The surface this binder covers is mostly helical, with adjoining loops, and it mixes hydrophobic side chains with charged ones. The target is a protein-tyrosine-phosphatase from Sunxiuqinia elliptica, and the binder is a 112-residue nanobody.

Target sequence: MTILFICRGGRSCKSIMAKEILQAMDPKLAVTATGLEPLTEVLPLAQQAMEEVKLNLHQDNFTPLAEASQKSYTFLITLSENTREAYRQLSLHYEHKLHLSFSNPEQPKHSFASPIEAYRHLRDDIYSELFYFYQHILTKKAAE

Starting nanobody: EVQLVESGGGLVQAGGSLRLSCVASGIDDNLLFMAWYRQPPGNERDWVATIFLDKIGYADSVKGRFTVSRDNAKNTLYLQMNSLEPEDTATYYCWDPGKKIWGQGTLVTVSS

Folding the sequences together gives this model.
């Protein structure tokens, strides 16, 4: 079972956050995190939100798109609106495609008491969506 | 140098209850993201429950009978097991996903 997460890249840490959360649920899963653009930094607030639950973000958790494109995946998962359709222009090999939309913590739709709360909200939303995916989709697929 | 130590296992009659504890010994450790697994004799480890912040998920086989809680002041994760069945016989482990460590396990035997 192999999973590819795609976000925008650049300042977006969504794909590496998703990778670390899903691998924490099941360390046997082969998970790749990439983006339309190279990851330019691991934002300190994203790092802080993940470290609060003892997960770590590193630049090395991100796989360049050209390298990610050389593998085949069971699931391709797009993580932002600008990736929902843009993946079609890429030469990716996958069995199933899903889209999981998450807010941009730098431009949140909700008012938060502080910037770290927007990143905590993103972390918690990713956890909830991936827990459902793991429980109801991945465990069923593995049983086949 | 975090260690997880489970306790509270033992022999119990069907329909009985047990409370398992998992004590984390690290100074800067926390229990915000933790799980319980169990390994029935001769089988693989099965997921039982996960706690993430204030969210708790249970395997269907234990839902309604088992309850996870934590006491952050004591660095202790609990598994309250009620209405125990012989099929609940297993070694129970706590799992720390962030540190990627297992406890040593505690054996629960449920007799008919």
């Amino acid at each position: 079972m192999t999973i590819l997460f795609i976000c925008r890249g650049g300042r977006s840490c969504k794909s590496i956050m998703a990778k670390e959360i899903l691998q924490a649920m099941d360390p046997k899963l082969a998970v790749t995190a990439t983006g339309l653009e190279p990851l330019t930094e691991v934002l300190p607030l994203a790092q802080q939100a993940m470290e609060e639950v003892k997960l770590n973000l590193h630049q090395d958790n991100f796989t360049p798109l050209a390298e990610a494109s050389q593998k085949s995946y069971t699931f391709l998962i797009t993580l932002s609106e600008n990736t929902r359709e843009a993946y079609r222009q890429l030469s990716l090999h996958y069995e199933h495609k899903l889209h999981l939309s998450f807010s941009n913590p730098e431009q949140p739709k909700h008012s938060f008491a502080s910037p770290i709360e927007a990143y905590r909200h993103l972390r918690d939303d990713i956890y909830s969506e991936l827990f459902y995916f793991y429980q109801h989709i991945l465990t069923k697929k593995a049983a086949e | 140098e975090v260690q997880l130590v489970e306790s509270g296992g033992g022999l119990v009659q069907a329909g009985g209850s047990l409370r398992l504890s998992c004590v984390a010994s690290g100074i800067d450790d926390n229990l915000l993201f933790m799980a319980w697994y169990r390994q029935p004799p001769g089988n693989e480890r099965d997921w039982v429950a996960t706690i993430f912040l204030d969210k708790i998920g249970y395997a269907d086989s234990v839902k309604g009978r088992f309850t996870v809680s934590r006491d952050n002041a004591k660095n202790t994760l609990y598994l309250q097991m009620n209405s125990l069945e012989p099929e609940d016989t297993a070694t129970y482990y706590c799992w720390d996903p962030g540190k990627k460590i297992w406890g040593q396990g505690t054996l629960v035997t449920v007799s008919s």

All structures and binding effects here are model predictions, so experiments might show something different. Numbering runs sequentially along each chain, with no antibody scheme. Target residues are labelled as such, and all others belong to the nanobody. Each round mutates the working design, meaning the best one so far.

## Round 1: D96Q

D96, in CDR3, forms a salt bridge with target K54. D96Q leaves the predicted hold on the target looser than that of the starting design, which stays in place. The glutamine finds no steady partner and the nanobody sits differently, perhaps because the charge helped position it.

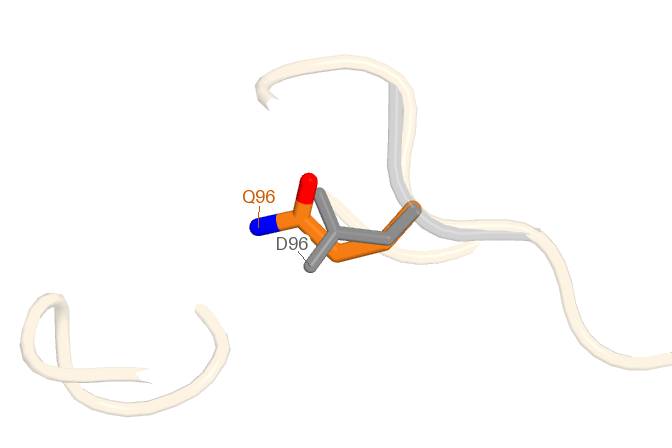
D96Q, with the old binder laid onto the new pose, the old side chain gray and the new one orange; target residues, blue in other close-ups, are too distant to draw. Only one of the repeated predictions is pictured each time, with dashes for its possible hydrogen bonds; the text goes by what most predictions agree on, which may be fewer bonds.

## Round 2: F33Y, L53E, K55E

F33 in CDR1 rests against target A24, L55 and Y127, while in CDR2, L53 meets target V53 and K55 meets target Y127. Given these mutations, the variant is expected to fall far short of the working design in binding. No reliable pose emerges. Adding polar groups at hydrophobic contacts may be costly, but the three effects cannot be separated.

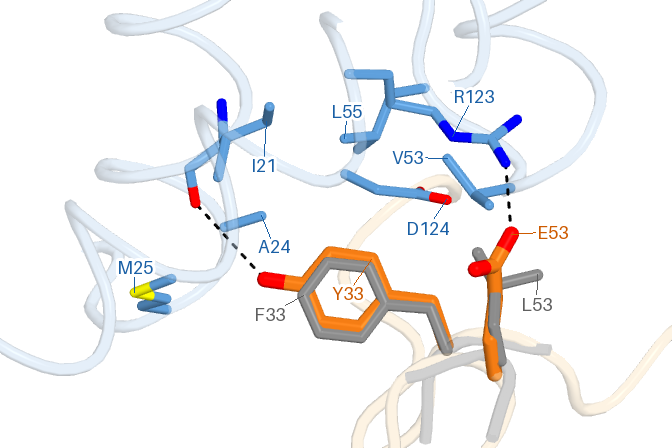
F33Y and L53E, with target I21, A24, M25, V53, L55, R123 and D124.

## Round 3: N30D

N30 in CDR1 lies against target K54 and makes a backbone hydrogen bond to it. Against the working design, N30D likely loses on binding. An acid beside a lysine sounds attractive, but the variant's placement is uncertain and the contacts do not explain the loss.

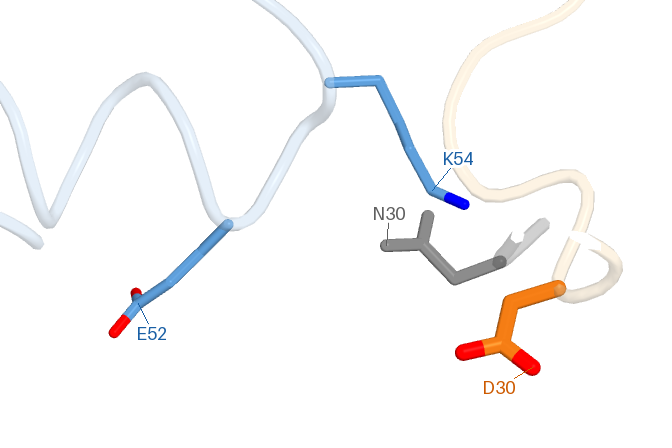
N30D, with target E52 and K54.

## Round 4: T50S

T50 in CDR2 only grazes target Y127 and F131. The modelled interaction between the target and the T50S variant suffers badly, and no clear pose remains. Serine lacks threonine's methyl group, which may support the neighbouring side chains or the local backbone shape.

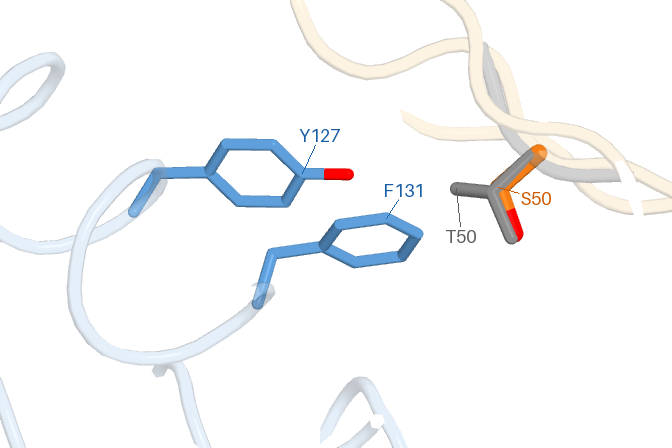
T50S laid onto the earlier pose, with target Y127 and F131.

## Round 5: N30H, F52I, K55R

N30 touches target K54, F52 in CDR2 lies against target V53, R123 and Y127, and K55 shares that tyrosine. Together the mutations leave the predicted hold much looser, with no dependable pose. Losing the ring at 52 is a plausible cause, though it is not isolated here.

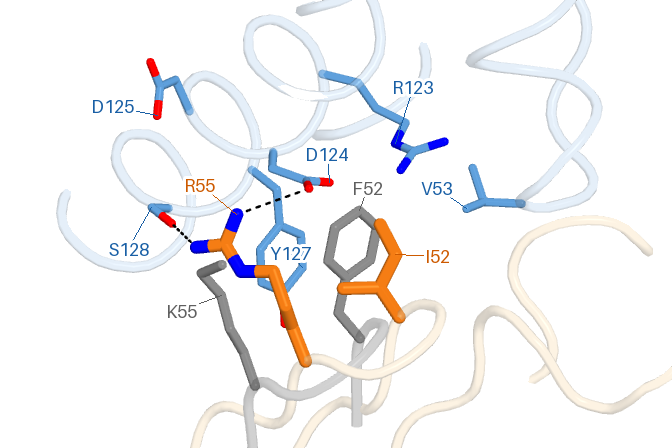
F52I and K55R, with target V53, R123, D124, D125, Y127 and S128.

## Round 6: L32P

L32 in CDR1 brushes target E52 and V53. Given L32P, the variant is expected to far surpass the working design in binding, and it takes over that role.

P32 settles against target V53 and K54. Proline restricts the backbone, so it may hold the loop in a shape that fits this patch. Meanwhile N30 stops packing against target K54, and D96 loses its salt bridge to it. A contact that seemed useful in round 1 can thus be dispensable in a new setting.

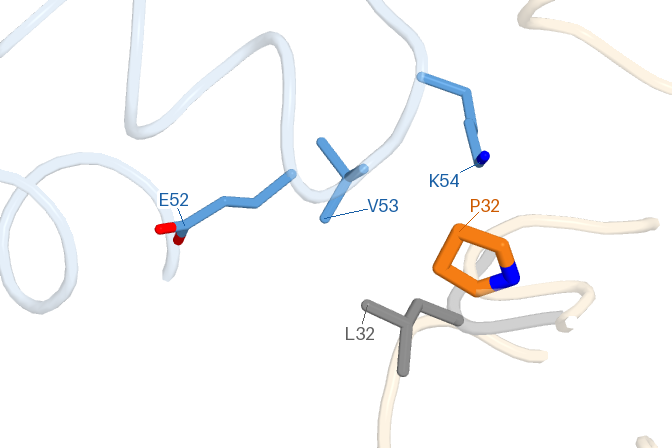
L32P, with target E52, V53 and K54.

## Round 7: G98N

G98 in CDR3 makes only glancing contact with target K54 and L55. Against the working design, G98N likely loses on binding. The asparagine does pack against target K54, but that may not repay the loss of glycine's compactness and backbone freedom.

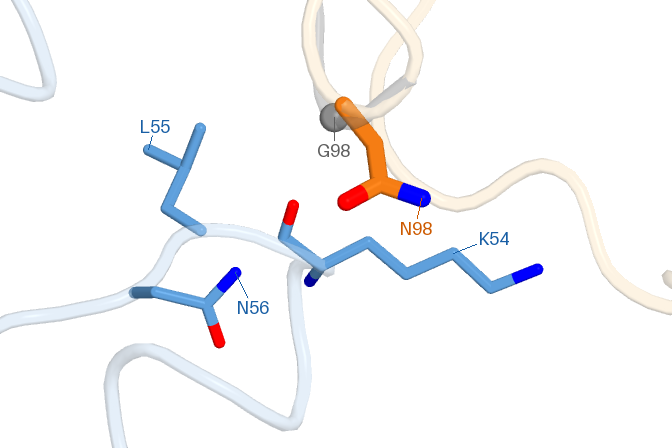
G98N, with target K54, L55 and N56.

## Round 8: D28W, G57M, G98Q

D28 in CDR1 forms a salt bridge with target K54, G57 in CDR2 skims target F131, and G98 skims target K54 and L55. With these mutations, the computed interaction suffers greatly. The variant cannot be placed reliably, and either the lost charge or the added bulk could be responsible.

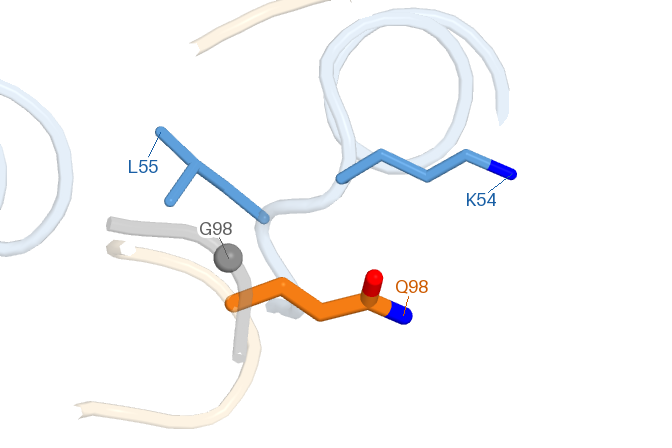
G98Q, with target K54 and L55.

## Round 9: G98L

G98, at the edge of target K54 and L55, now becomes leucine. G98L leaves the predicted hold far looser than the working design's, with no trustworthy pose. Since both a polar and a hydrophobic replacement lose on their own, space or backbone geometry probably matters more here than polarity.

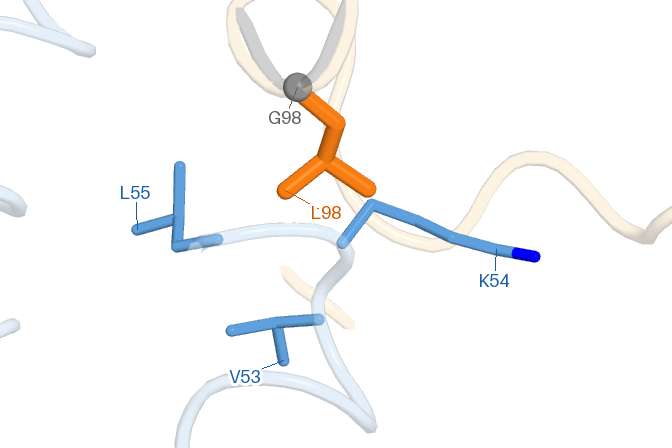
G98L laid onto the earlier pose, with target V53, K54 and L55.

## Round 10: T50M, P97L, G98D

P97 in CDR3 rests on target A24. T50 lightly touches target Y127 and F131, as G98 does target K54 and L55. The triple mutant is expected to bind far less well than the working design. Its pose is unresolved. Replacing G98 could be enough to explain this, although the other mutations may contribute.

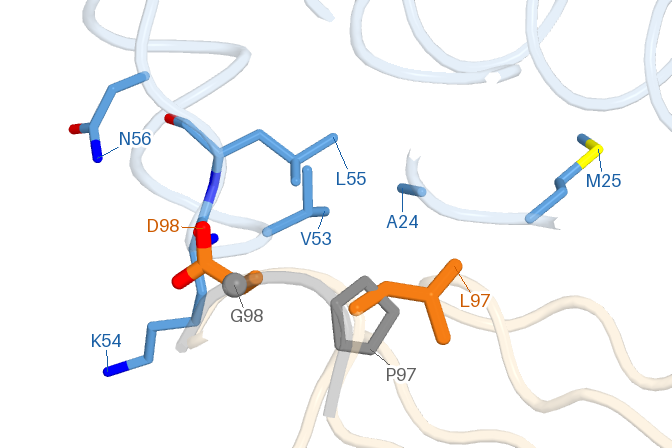
P97L and G98D laid onto the earlier pose, with target A24, M25, V53, K54, L55 and N56.

## Round 11: F33W, F52Y, P97A

F33 contacts target A24, L55 and Y127, F52 contacts target V53, R123 and Y127, and P97 contacts target A24. Against the working design, this combination likely wins on binding, and all three mutations are carried forward.

The larger ring of W33 keeps the old partners and also reaches target I21 and M25. Y52 packs against target V53, D124 and Y127 and hydrogen-bonds to target R123 and D124. A97 still meets target A24. Elsewhere, W47 loses contact with target Y134, and Y58 loses a backbone hydrogen bond to target Q135. Broader hydrophobic coverage and the new hydrogen bonds plausibly outweigh these losses, but no single mutation can take the credit.

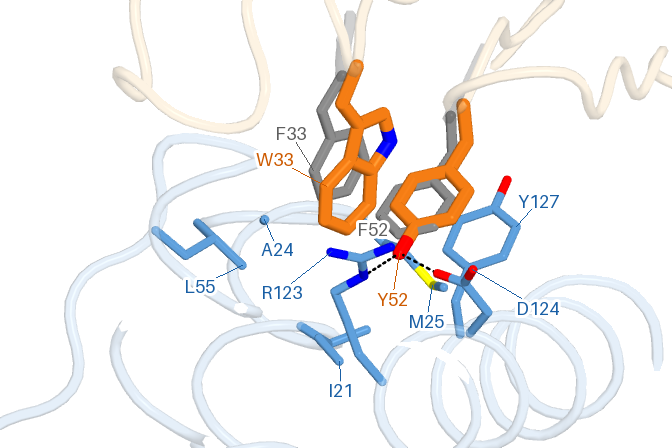
F33W and F52Y, with target I21, A24, M25, L55, R123, D124 and Y127.

## Round 12: K100F

K100 in CDR3 forms a salt bridge with target E20 and leans on target Q23. The predicted interaction with the K100F variant suffers. F100 lies against target Q23 and A24, and Y58 regains its bond to target Q135, while Y52 stops packing against target D124. The new contacts apparently do not make up for the missing charge pair.

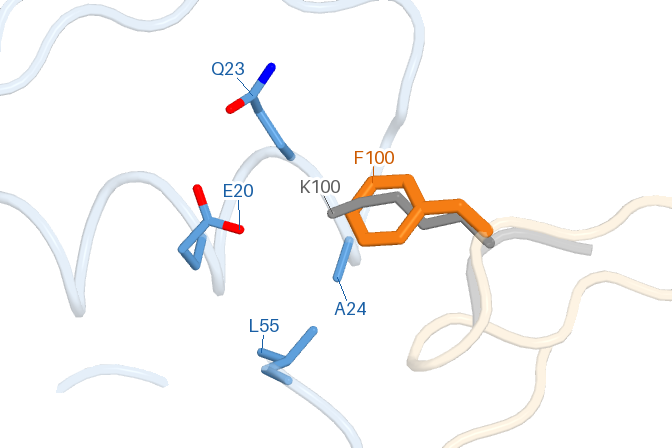
K100F, with target E20, Q23, A24 and L55.

## Round 13: Y52I

Y52 touches target V53 and Y127 and hydrogen-bonds to target R123 and D124. Y52I leaves the modelled hold much looser, without a convincing pose. Isoleucine offers neither a flat ring nor a hydroxyl, which suggests that hydrophobicity alone is not enough here.

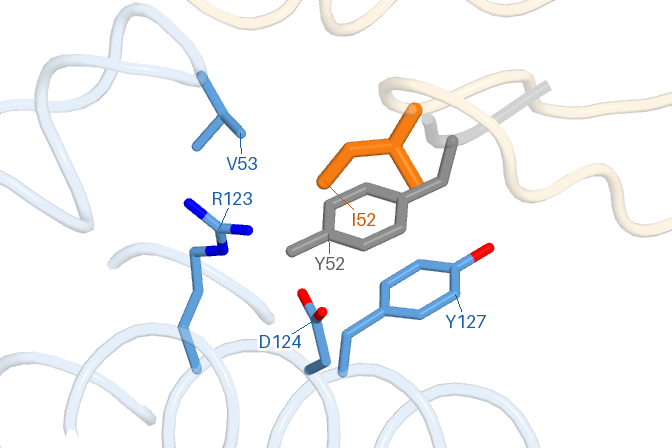
Y52I, with target V53, R123, D124 and Y127.

## Round 14: N30D, P32Y, A97K

N30 makes a backbone hydrogen bond to target K54, P32 sits against target V53 and K54, and A97 meets target A24. Given these mutations, binding is expected to fall far below that of the working design. No firm pose is found. Removing the helpful proline, repeating N30D and placing a charge beside target A24 could each contribute.

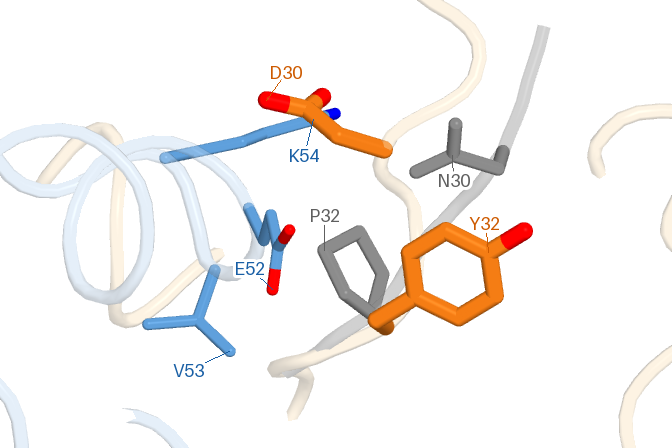
P32Y and N30D laid onto the earlier pose, with target E52, V53 and K54.

## Round 15: K99R

K99 in CDR3 lies alongside target K54. Against the working design, K99R likely wins on binding, and it is kept. R99 preserves the packing, with its positive charge close to that of target K54. Arginine's flat, charge-spreading end may pack better, but the contacts do not clearly explain the gain.

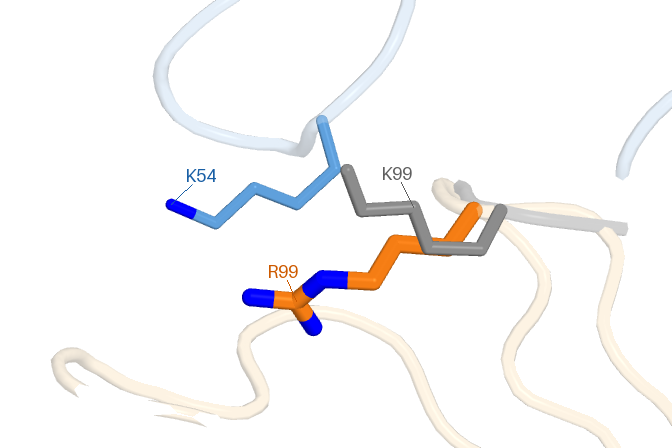
K99R, with target K54.

## Round 16: W33V, A97Y, G98I

W33 covers target I21, A24, M25, L55 and Y127, A97 meets target A24, and G98 grazes target V53, K54 and L55. The computed interaction with this variant suffers severely, and its placement is uncertain. Valine probably cannot span the tryptophan's patch, while the other mutations may crowd CDR3.

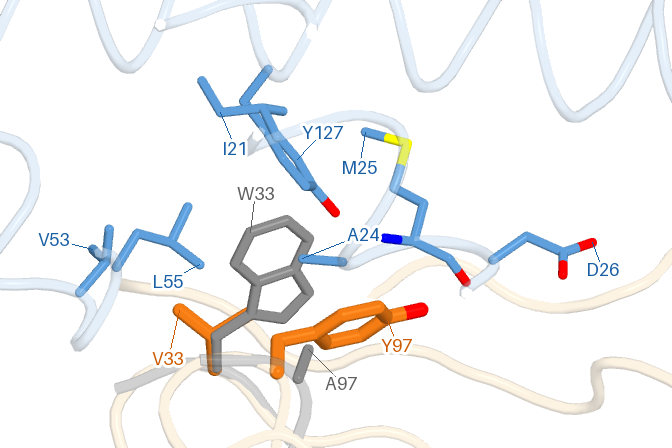
W33V and A97Y laid onto the earlier pose, with target I21, A24, M25, D26, V53, L55 and Y127.

## Round 17: A97V

A97 rests on target A24. A97V leaves the predicted hold about as it was, so alanine stays. Valine keeps that contact, but Y37 and W95 lose their hydrogen bonds to the backbone of target M25 and A24, respectively, and W95 leaves target P27. The contacts do not explain why these losses cost so little.

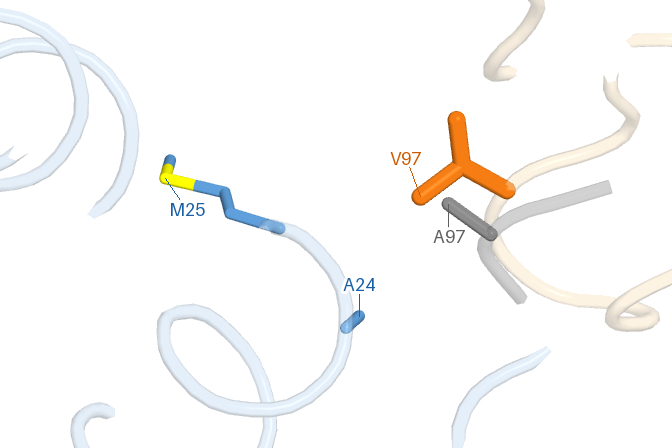
A97V, with target A24 and M25.

## Round 18: A97W

The same alanine, against target A24, now becomes tryptophan. Given A97W, the variant is expected to fall far short of the working design in binding. W97 reaches target A24 and M25, but W95 loses its hydrogen bond to the backbone of target A24, and K100 its salt bridge to target E20. The large ring probably pushes its CDR3 neighbours out of place.

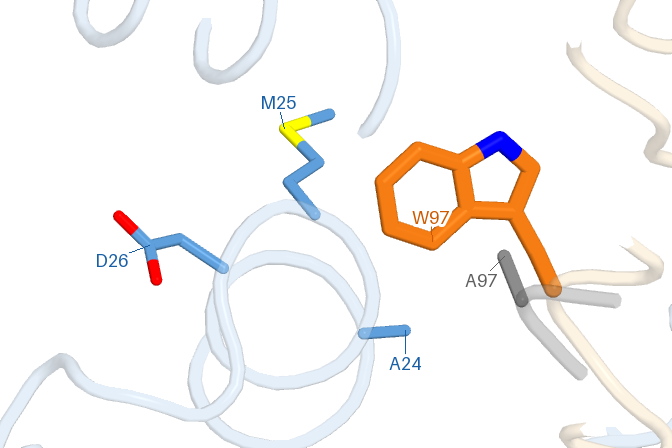
A97W, with target A24, M25 and D26.

## The resulting design

The best design overall comes from round 15 and carries L32P, F33W, F52Y, P97A and K99R. It is predicted to bind far better than the start, and its interface is modelled with confidence.

Final nanobody: EVQLVESGGGLVQAGGSLRLSCVASGIDDNLPWMAWYRQPPGNERDWVATIYLDKIGYADSVKGRFTVSRDNAKNTLYLQMNSLEPEDTATYYCWDAGRKIWGQGTLVTVSS

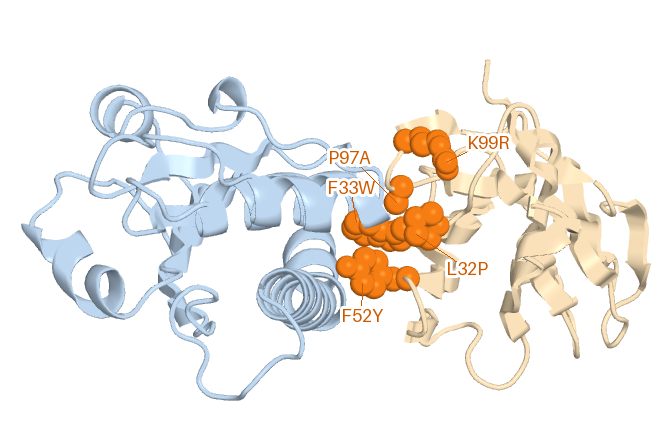
The whole final complex, with the target pale blue, the nanobody pale orange and the side chains that differ from the start as orange spheres.

## What this target wants

The predictions favor an aromatic core: tryptophan at 33 over target I21, A24, M25, L55 and Y127, and tyrosine at 52, which combines packing with hydrogen bonds to target R123 and D124. Proline at 32, against target V53 and K54, gives the clearest gain from a single mutation.

Around this core, they favor a positive charge at 100 facing target E20, and arginine over lysine at 99. The modelled interface also draws on D29 pairing with target K54, Y37 and W95 bonding to the target backbone, W95 and W102 meeting target P27, and W47 covering target F131 and Q135.

They also favor keeping N30, T50 and G98, with a small residue such as alanine or valine at 97. Avoid replacing the glycine at 98, putting a bulky ring at 97 or removing the ring at 52. On the weaker evidence of combined mutations, be wary of shrinking 33 or placing acids at 53 and 55.